The target is the cytotoxic translational repressor of a bacterial toxin-antitoxin stability system: MYVVRLTRQAEKQKEKLPEKVKGALLFLLHEISRSGPVRGDWTNYGKLAPKRHHCHIKKGKPTYIAVWQEMGGEVRLVEITYVGTHEKAPY

The starting binder is an antibody Fv: VH: QVQLQQSGPRLVRPSQTLSLTCAISGDSITASLTLWNWIRQSPSRGLEWLGYTYYRSSWKNDYAVSVKSRITVNPDTSRNQFTLQLNSVTPEDTALYYCARMQIQDSNLYWGQGTLVTVSS VL: QSALTQPASVSGSPGQSITISCTGTSSDFGIGHFVSWYQQHPDKAPKVLLYWVKKRASGVSSRFSGSKSGNTASLTISGLQAEDQADYHCSSVNPRPRWVFGGGTKLTVL

The two are predicted to dock like this:
């Protein structure tokens, strides 16, 4: 089991999402918490770095994506660092 | 306009299996962003989430730790319904059982009518 | 698996405001801010009032409002009416058992 948190910036980004995109984000957070940060069955899932991951959470115009980071230490912690449009993604 | 219709026996004897069915109309059991839940309510425990099933590329389940060894929630796509099976029941399993459709954004949360199940000799 | 603590009962007079609390741990609220509130009248199934801490479900009066500070979420009912007499339940997403509920609060309208 993983502890999942959003950064302060990602919390603000979440609050601006359309409701169905917020719902998709909730499923992603739940699946990461239950089964870990590798989410290969999510659309366009990939690693941006060994402990940095992304996927599309809602296809469309615009497409929404999430980026998350595995954090070191004894606690299995994952932070969502970005949620928003693909256009403004930090990569 | 989603409707959940519950069915199943009201009396189950100790050590037997409690089995309930929830039929879905107005939505598909494979609907995206949707969890198909079983929840029970008793005076001593209040509302208690038991487990869910949902479809995302494949069927997925999750169960409350307190019942994980005894519970199964099964989807039936052809009948558009899902079932609860709770094995080895005791009188402590006496409760009002609900199925519930839960969307993550909660704009369409909907509960079945409830089924009071008594576990007794 | 009640991880959330609610007062067992609260009461108020018509026209007053009351607040029902729902307290958990940081892990109870650690998967975002997915707190929901349900109203349940006697012999009826629960009905959603609020989700995402403070978003009202369709058709829910603006007399119902929600907030969260730290590990405590709150439901406030303003302009209390006799029909508000019911049980009120909170829920959250908890990583360990996933979905959790509070113990419920019986609201009495005097």
């Amino acid at each position: 089991m993983y502890v999942v948190r959003l950064t302060r910036q990602a919390e603000k980004q979440k609050e601006k999402l359309p409701e169905k995109v917020k719902g998709a984000l909730l499923f992603l957070l739940h699946e990461i918490s239950r089964s870990g940060p590798v989410r290969g069955d999510w659309t366009n899932y990939g690693k941006l770095a060994p402990k940095r991951h992304h996927c599309h959470i809602k296809k469309g115009k615009p497409t929404y994506i999430a980026v998350w980071q595995e954090m070191g230490g004894e606690v299995r912690l994952v932070e969502i660092t970005y949620v928003g449009t693909h256009e403004k993604a930090p990569y | 306009q989603v409707q959940l219709q519950q069915s199943g026996p009201r009396l189950v004897r100790p050590s037997q299996t409690l089995s309930l069915t929830c039929a879905i109309s107005g939505d598909s059991i494979t609907a995206s962003l949707t969890l198909w839940n079983w929840i029970r309510q008793s005076p001593s425990r209040g509302l208690e989430w038991l487990g869910y099933t949902y479809y995302r590329s494949s069927w997925k389940n999750d169960y409350a730790v307190s019942v994980k060894s005894r519970i199964t929630v099964n989807p039936d796509t052809s009948r558009n319904q899902f079932t609860l099976q709770l094995n080895s029941v005791t009188p402590e399993d006496t409760a009002l059982y609900y199925c519930a459709r839960m969307q993550i954004q909660d704009s369409n949360l909907y509960w079945g009518q409830g089924t009071l199940v008594t576990v007794s000799s | 698996q009640s991880a959330l603590t609610q007062p067992a009962s609260v009461s108020g007079s018509p026209g007053q405001s009351i607040t029902i609390s729902c307290t958990g741990t940081s892990s109870d609220f650690g998967i975002g801010h997915f707190v929901s509130w349900y109203q349940q009248h006697p012999d009826k199934a629960p009905k959603v009032l609020l989700y995402w801490v403070k978003k009202r479900a369709s058709g829910v009066s603006s007399r119902f409002s929600g907030s969260k500070s730290g590990n405590t979420a709150s439901l406030t009912i303003s302009g209390l009416q006799a029909e508000d007499q019911a049980d009120y339940h909170c829920s959250s997403v908890n990583p360990r058992p996933r979905w959790v509920f509070g113990g419920g609060t019986k609201l009495t309208v005097l």

The site centres on a helical stretch of the target, where nonpolar L26, F27 and L29 lie between E19 and K22 at one end and H30, E31 and R34 at the other. K14, D41, W42 and the first few residues border it.

Binder residues are marked heavy or light, unmarked residues are the target's, and numbering runs sequentially along each chain. Each mutant is compared with the template, the best design so far. All structures and outcomes here are computed, not measured.

## Mutant 1

Q: Light P95 rests against M1. What would you anticipate from P to S at this position?

A: A predicted improvement, so this becomes the template. Serine only grazes M1, Y2 and S33, but contacts appear elsewhere with G23 and E31. A small, flexible residue may let the binder settle better.

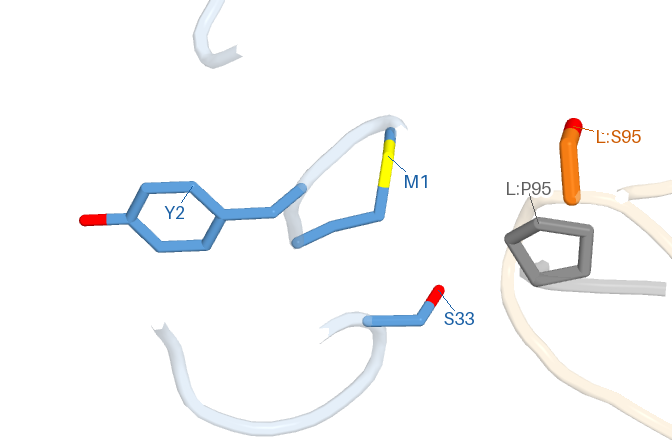
P to S at light 95 near M1, Y2 and S33, with the old side chain gray, the new orange and target residues blue. In every panel, a dashed line is a polar contact in that particular model; the text goes by what most predictions agree on, which may be fewer bonds.

## Mutant 2

Q: Light S95 grazes M1, Y2 and S33. What is the expected outcome of S to L here?

A: Probably diminished binding. Leucine brushes V4, L26, L29 and H30, the pose shifts, and heavy Y54 loses E31. The extra bulk may fit poorly.

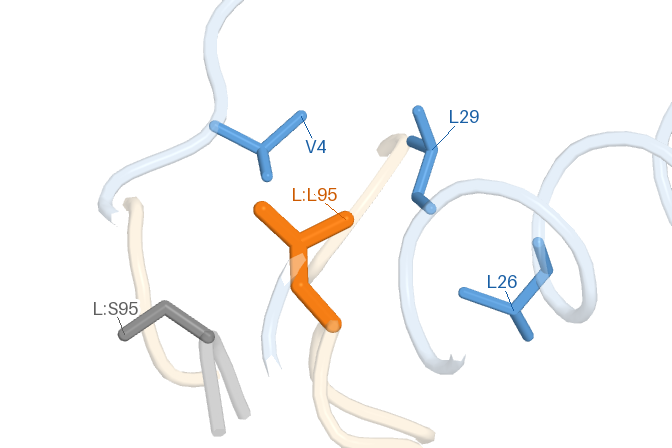
S to L at light 95 near V4, L26 and L29, with the old binder overlaid on the new pose.

## Mutant 3

Q: Heavy R56 forms salt bridges with E31 and D41; light H33 hydrogen-bonds to E11 and K14. How do R to H at heavy position 56 and H to D at light position 33 affect the bound state?

A: It is predicted to be stabilised, and both carry forward. Heavy H56 hydrogen-bonds to E31 and still contacts F27 and W42. Light D33 pairs with K14 and K22, perhaps outweighing repulsion from E15, though neither mutation is tested alone.

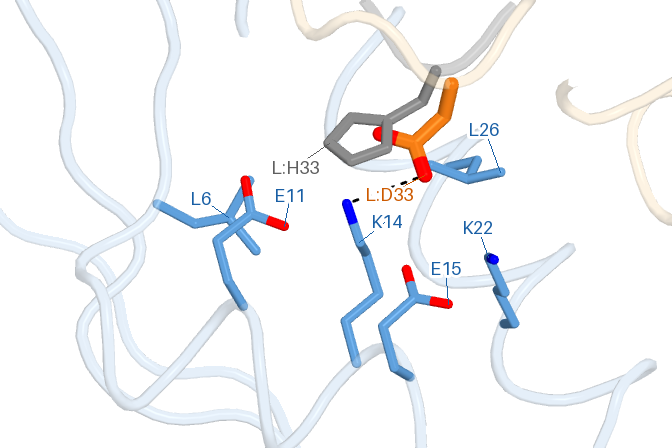
H to D at light 33, with E11, K14, E15 and K22.

## Mutant 4

Q: Light W52 lies against E19, K22, G23 and L26. Is W to Y here positive, negative or null for affinity?

A: Strongly negative, as modelled. Tyrosine keeps only E19, adding a hydrogen bond to its backbone. The broader tryptophan ring probably covers the helix better.

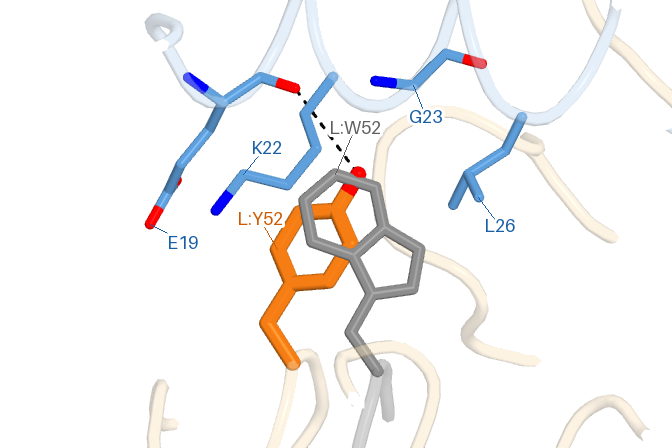
W to Y at light 52, with E19, K22, G23 and L26.

## Mutant 5

Q: Heavy Y52 hydrogen-bonds to H30; light R96 brushes M1 and S33. What would you anticipate from Y to N at heavy position 52 with R to G at light position 96?

A: A predicted decline. Glycine keeps the same faint contacts, while asparagine makes no lasting ones. Losing the hold on H30 is the likelier cause.

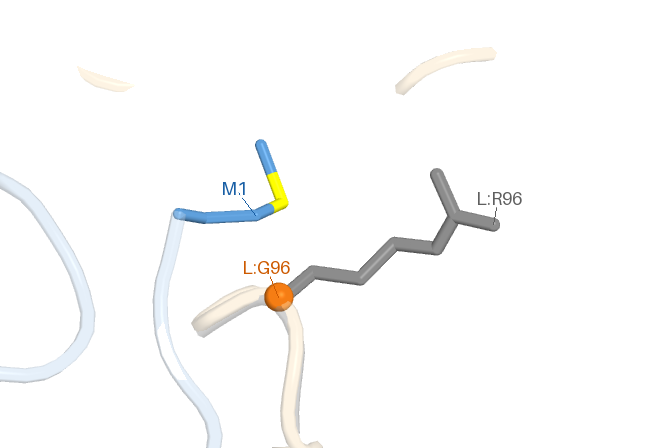
R to G at light 96, beside M1.

## Mutant 6

Q: Heavy K60 pairs with E31 and D41 and leans on R34. What is expected of K to N here?

A: Probably unchanged binding, so the template stays. Asparagine hydrogen-bonds to R34, which may offset the lost salt bridges.

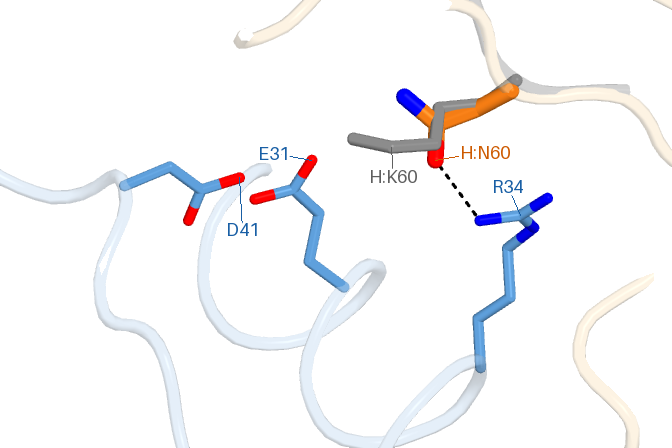
K to N at heavy 60, with E31, R34 and D41.

## Mutant 7

Q: Heavy S57 touches D41; heavy I104 touches F27 and H30. How do S to G at heavy position 57 and I to L at heavy position 104 affect the bound state?

A: It is predicted to be destabilised. Glycine scarcely reaches D41, and leucine keeps only F27. Either loss of fit could matter.

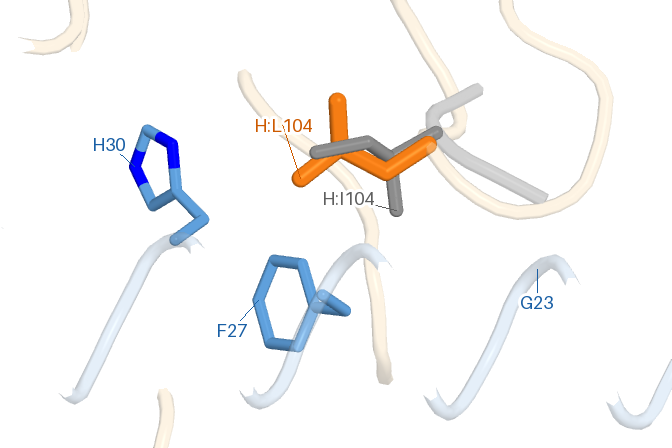
I to L at heavy 104, with G23, F27 and H30.

## Mutant 8

Q: Heavy L33 meets F27; light P97 meets H30, S33 and R34. How would you rate L to F at heavy position 33 with P to L at light position 97?

A: Strongly negative for predicted affinity. Phenylalanine adds A24, but leucine retains only H30. Proline may be shaping its loop, although the bulky phenylalanine could also contribute.

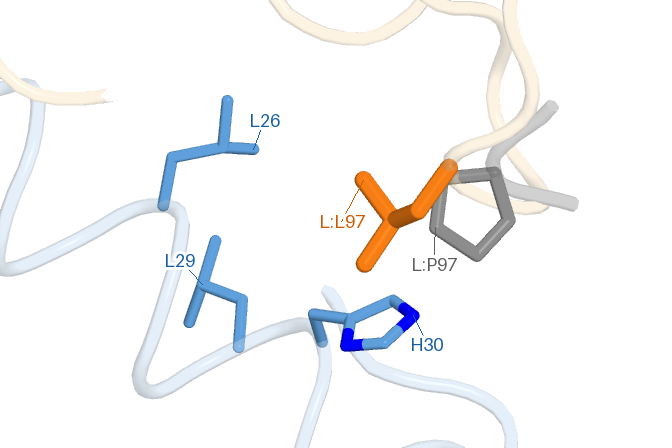
P to L at light 97 near L26, L29 and H30, with the old binder overlaid on the new pose.

## Mutant 9

Q: Heavy Y54 contacts F27 and hydrogen-bonds to E31; light P97 meets H30, S33 and R34. What would you anticipate from Y to F at heavy position 54 with P to V at light position 97?

A: A computed decline. Phenylalanine lacks the hydroxyl for E31, and valine trades R34 for L29. Either may be responsible.

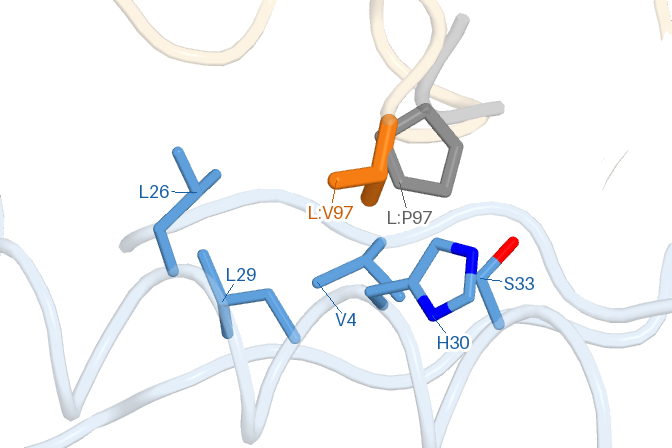
P to V at light 97 near L29, H30 and S33, with the old binder overlaid on the new pose.

## Mutant 10

Q: Light D33 forms salt bridges with K14 and K22. What is expected of D to Y here?

A: Diminished binding is predicted. Tyrosine spreads over L6, K14, L26 and L29 and hydrogen-bonds to E11. Matching the lysines' charge seems worth more than wider contact.

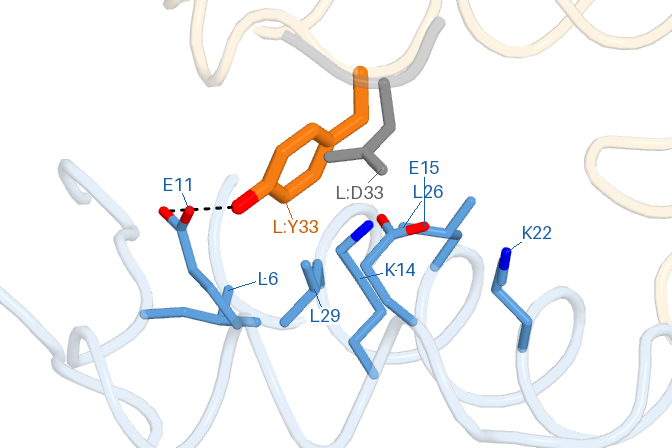
D to Y at light 33, with E11, K14, K22 and L26.

## Mutant 11

Q: Heavy H56 contacts F27, E31 and W42; light I31 contacts V4 and L29; light S95 has a backbone hydrogen bond to S33. How do H to N at heavy position 56, I to F at light position 31 and S to P at light position 95 affect the bound state?

A: The modelled complex is greatly destabilised. Asparagine and proline only skim the target, while phenylalanine moves onto L26, L29 and H30. Reversing mutant 1 probably explains part of the loss.

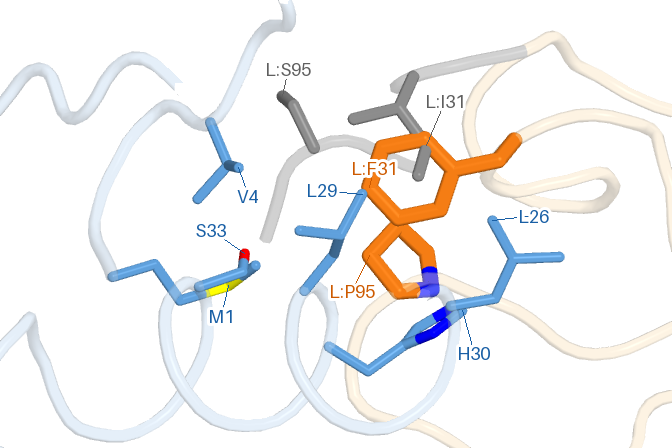
I to F at light 31 and S to P at light 95, with V4, L29, H30 and S33.

## Mutant 12

Q: Heavy K60 pairs with E31 and D41; heavy Q105 touches G23; light W52 covers E19, K22, G23 and L26. How would you rate K to S at heavy position 60, Q to L at heavy position 105 and W to Y at light position 52?

A: Strongly negative for predicted affinity. Serine loses steady contact, leucine moves to K20, and tyrosine touches only E19. Mutant 4 suggests the tyrosine alone could account for this.

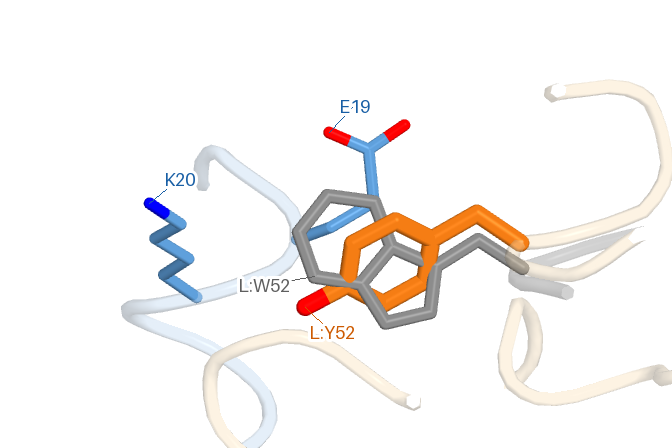
W to Y at light 52 near E19 and K20, with the old binder overlaid on the new pose.

## Mutant 13

Q: Heavy I104 touches F27 and H30; light P97 touches H30, S33 and R34. What would you anticipate from I to V at heavy position 104 with P to L at light position 97?

A: A steep predicted decline. Valine sits on L26 and F27, and leucine on L26 and H30. Every mutant replacing this proline has suffered, which implicates it without isolating it.

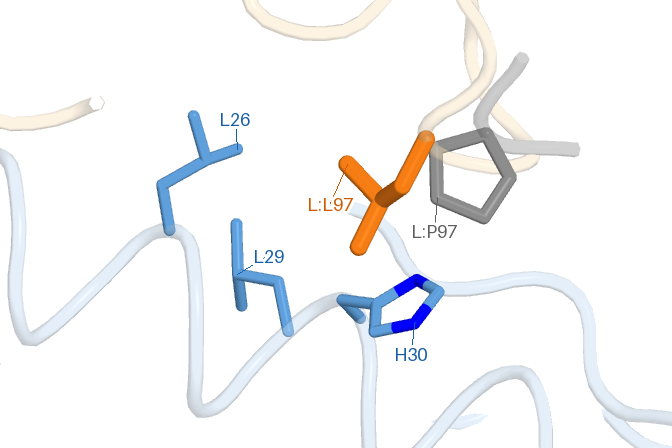
P to L at light 97 near L26, L29 and H30, with the old binder overlaid on the new pose.

## Mutant 14

Q: Heavy L33, heavy H56 and heavy I104 all touch F27; the histidine also meets E31 and W42, and the isoleucine H30. How do the heavy mutations L to M at position 33, H to K at position 56 and I to S at position 104 affect the bound state?

A: It is predicted to be stabilised, and all three join the template. Methionine reaches A24, F27 and W42, lysine lies along F27, E31, D41 and W42, and serine touches G23. Long, flexible side chains may suit the surface around F27 and W42, but no single mutation can take the credit.

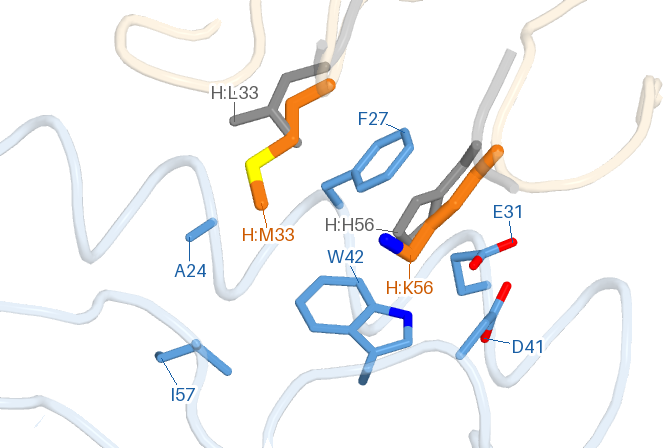
H to K at heavy 56 and L to M at heavy 33, with A24, F27, E31, D41 and W42.

## Mutant 15

Q: Light Y51, in the framework, hydrogen-bonds to E19. Is Y to D here positive, negative or null for affinity?

A: Null, by prediction, and the template stays. Aspartate makes no lasting contact, so this bond to E19 appears dispensable.

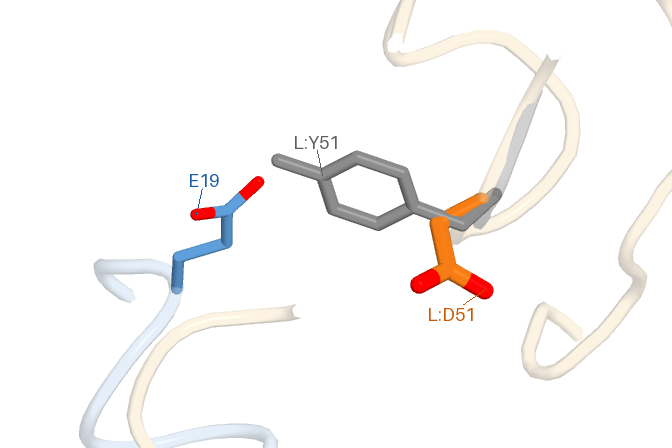
Y to D at light 51, beside E19.

## Mutant 16

Q: Heavy S57 hydrogen-bonds to D41; heavy S107 grazes L26. What would you anticipate from S to D at heavy position 57 with S to R at heavy position 107?

A: A large predicted decline. Arginine reaches E19, while aspartate puts a negative charge beside D41. That repulsion is a plausible cause, though the arginine may share the blame.

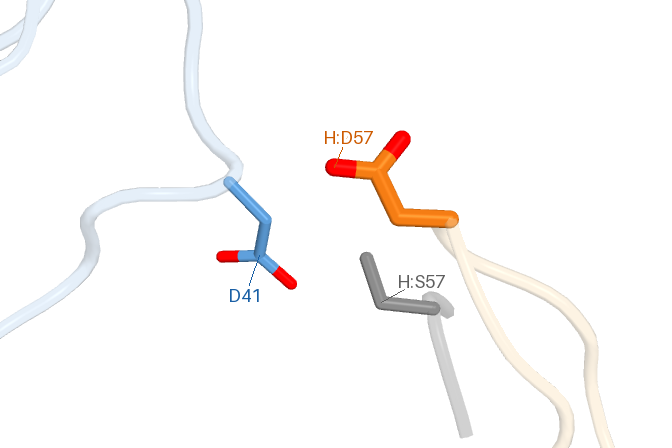
S to D at heavy 57, beside D41.

## What the target favors

The best design is mutant 14, predicted to bind far better than the start: VH: QVQLQQSGPRLVRPSQTLSLTCAISGDSITASMTLWNWIRQSPSRGLEWLGYTYYKSSWKNDYAVSVKSRITVNPDTSRNQFTLQLNSVTPEDTALYYCARMQSQDSNLYWGQGTLVTVSS VL: QSALTQPASVSGSPGQSITISCTGTSSDFGIGDFVSWYQQHPDKAPKVLLYWVKKRASGVSSRFSGSKSGNTASLTISGLQAEDQADYHCSSVNSRPRWVFGGGTKLTVL

It carries the new residues M33, K56 and S104 in the heavy chain, and D33 and S95 in the light chain.

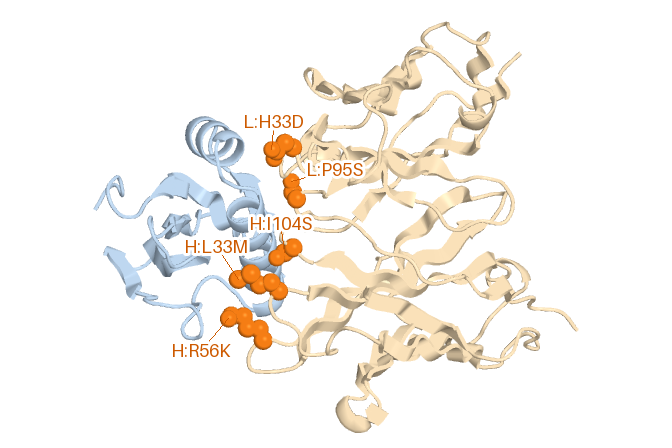
The final complex, with the target pale blue, the binder pale orange and side chains that differ from the start as orange spheres.

The clearest predictions, from single mutations, favor tryptophan at light 52 against K22, aspartate at light 33 between K14 and K22, and a small serine at light 95, whose backbone ends up hydrogen-bonded to that of V4.

Combined mutations less firmly favor proline at light 97, tyrosines at heavy 52 and 54 to hydrogen-bond with H30 and E31, and long, flexible side chains at heavy 33 and 56 over F27 and W42, alongside serine at heavy 104. Heavy 60 tolerates asparagine, and light 51 tolerates aspartate.

The predictions argue against a smaller ring at light 52, leucine or proline at light 95, trading the salt bridges of light 33 for aromatic bulk and, more tentatively, an acid at heavy 57 facing D41.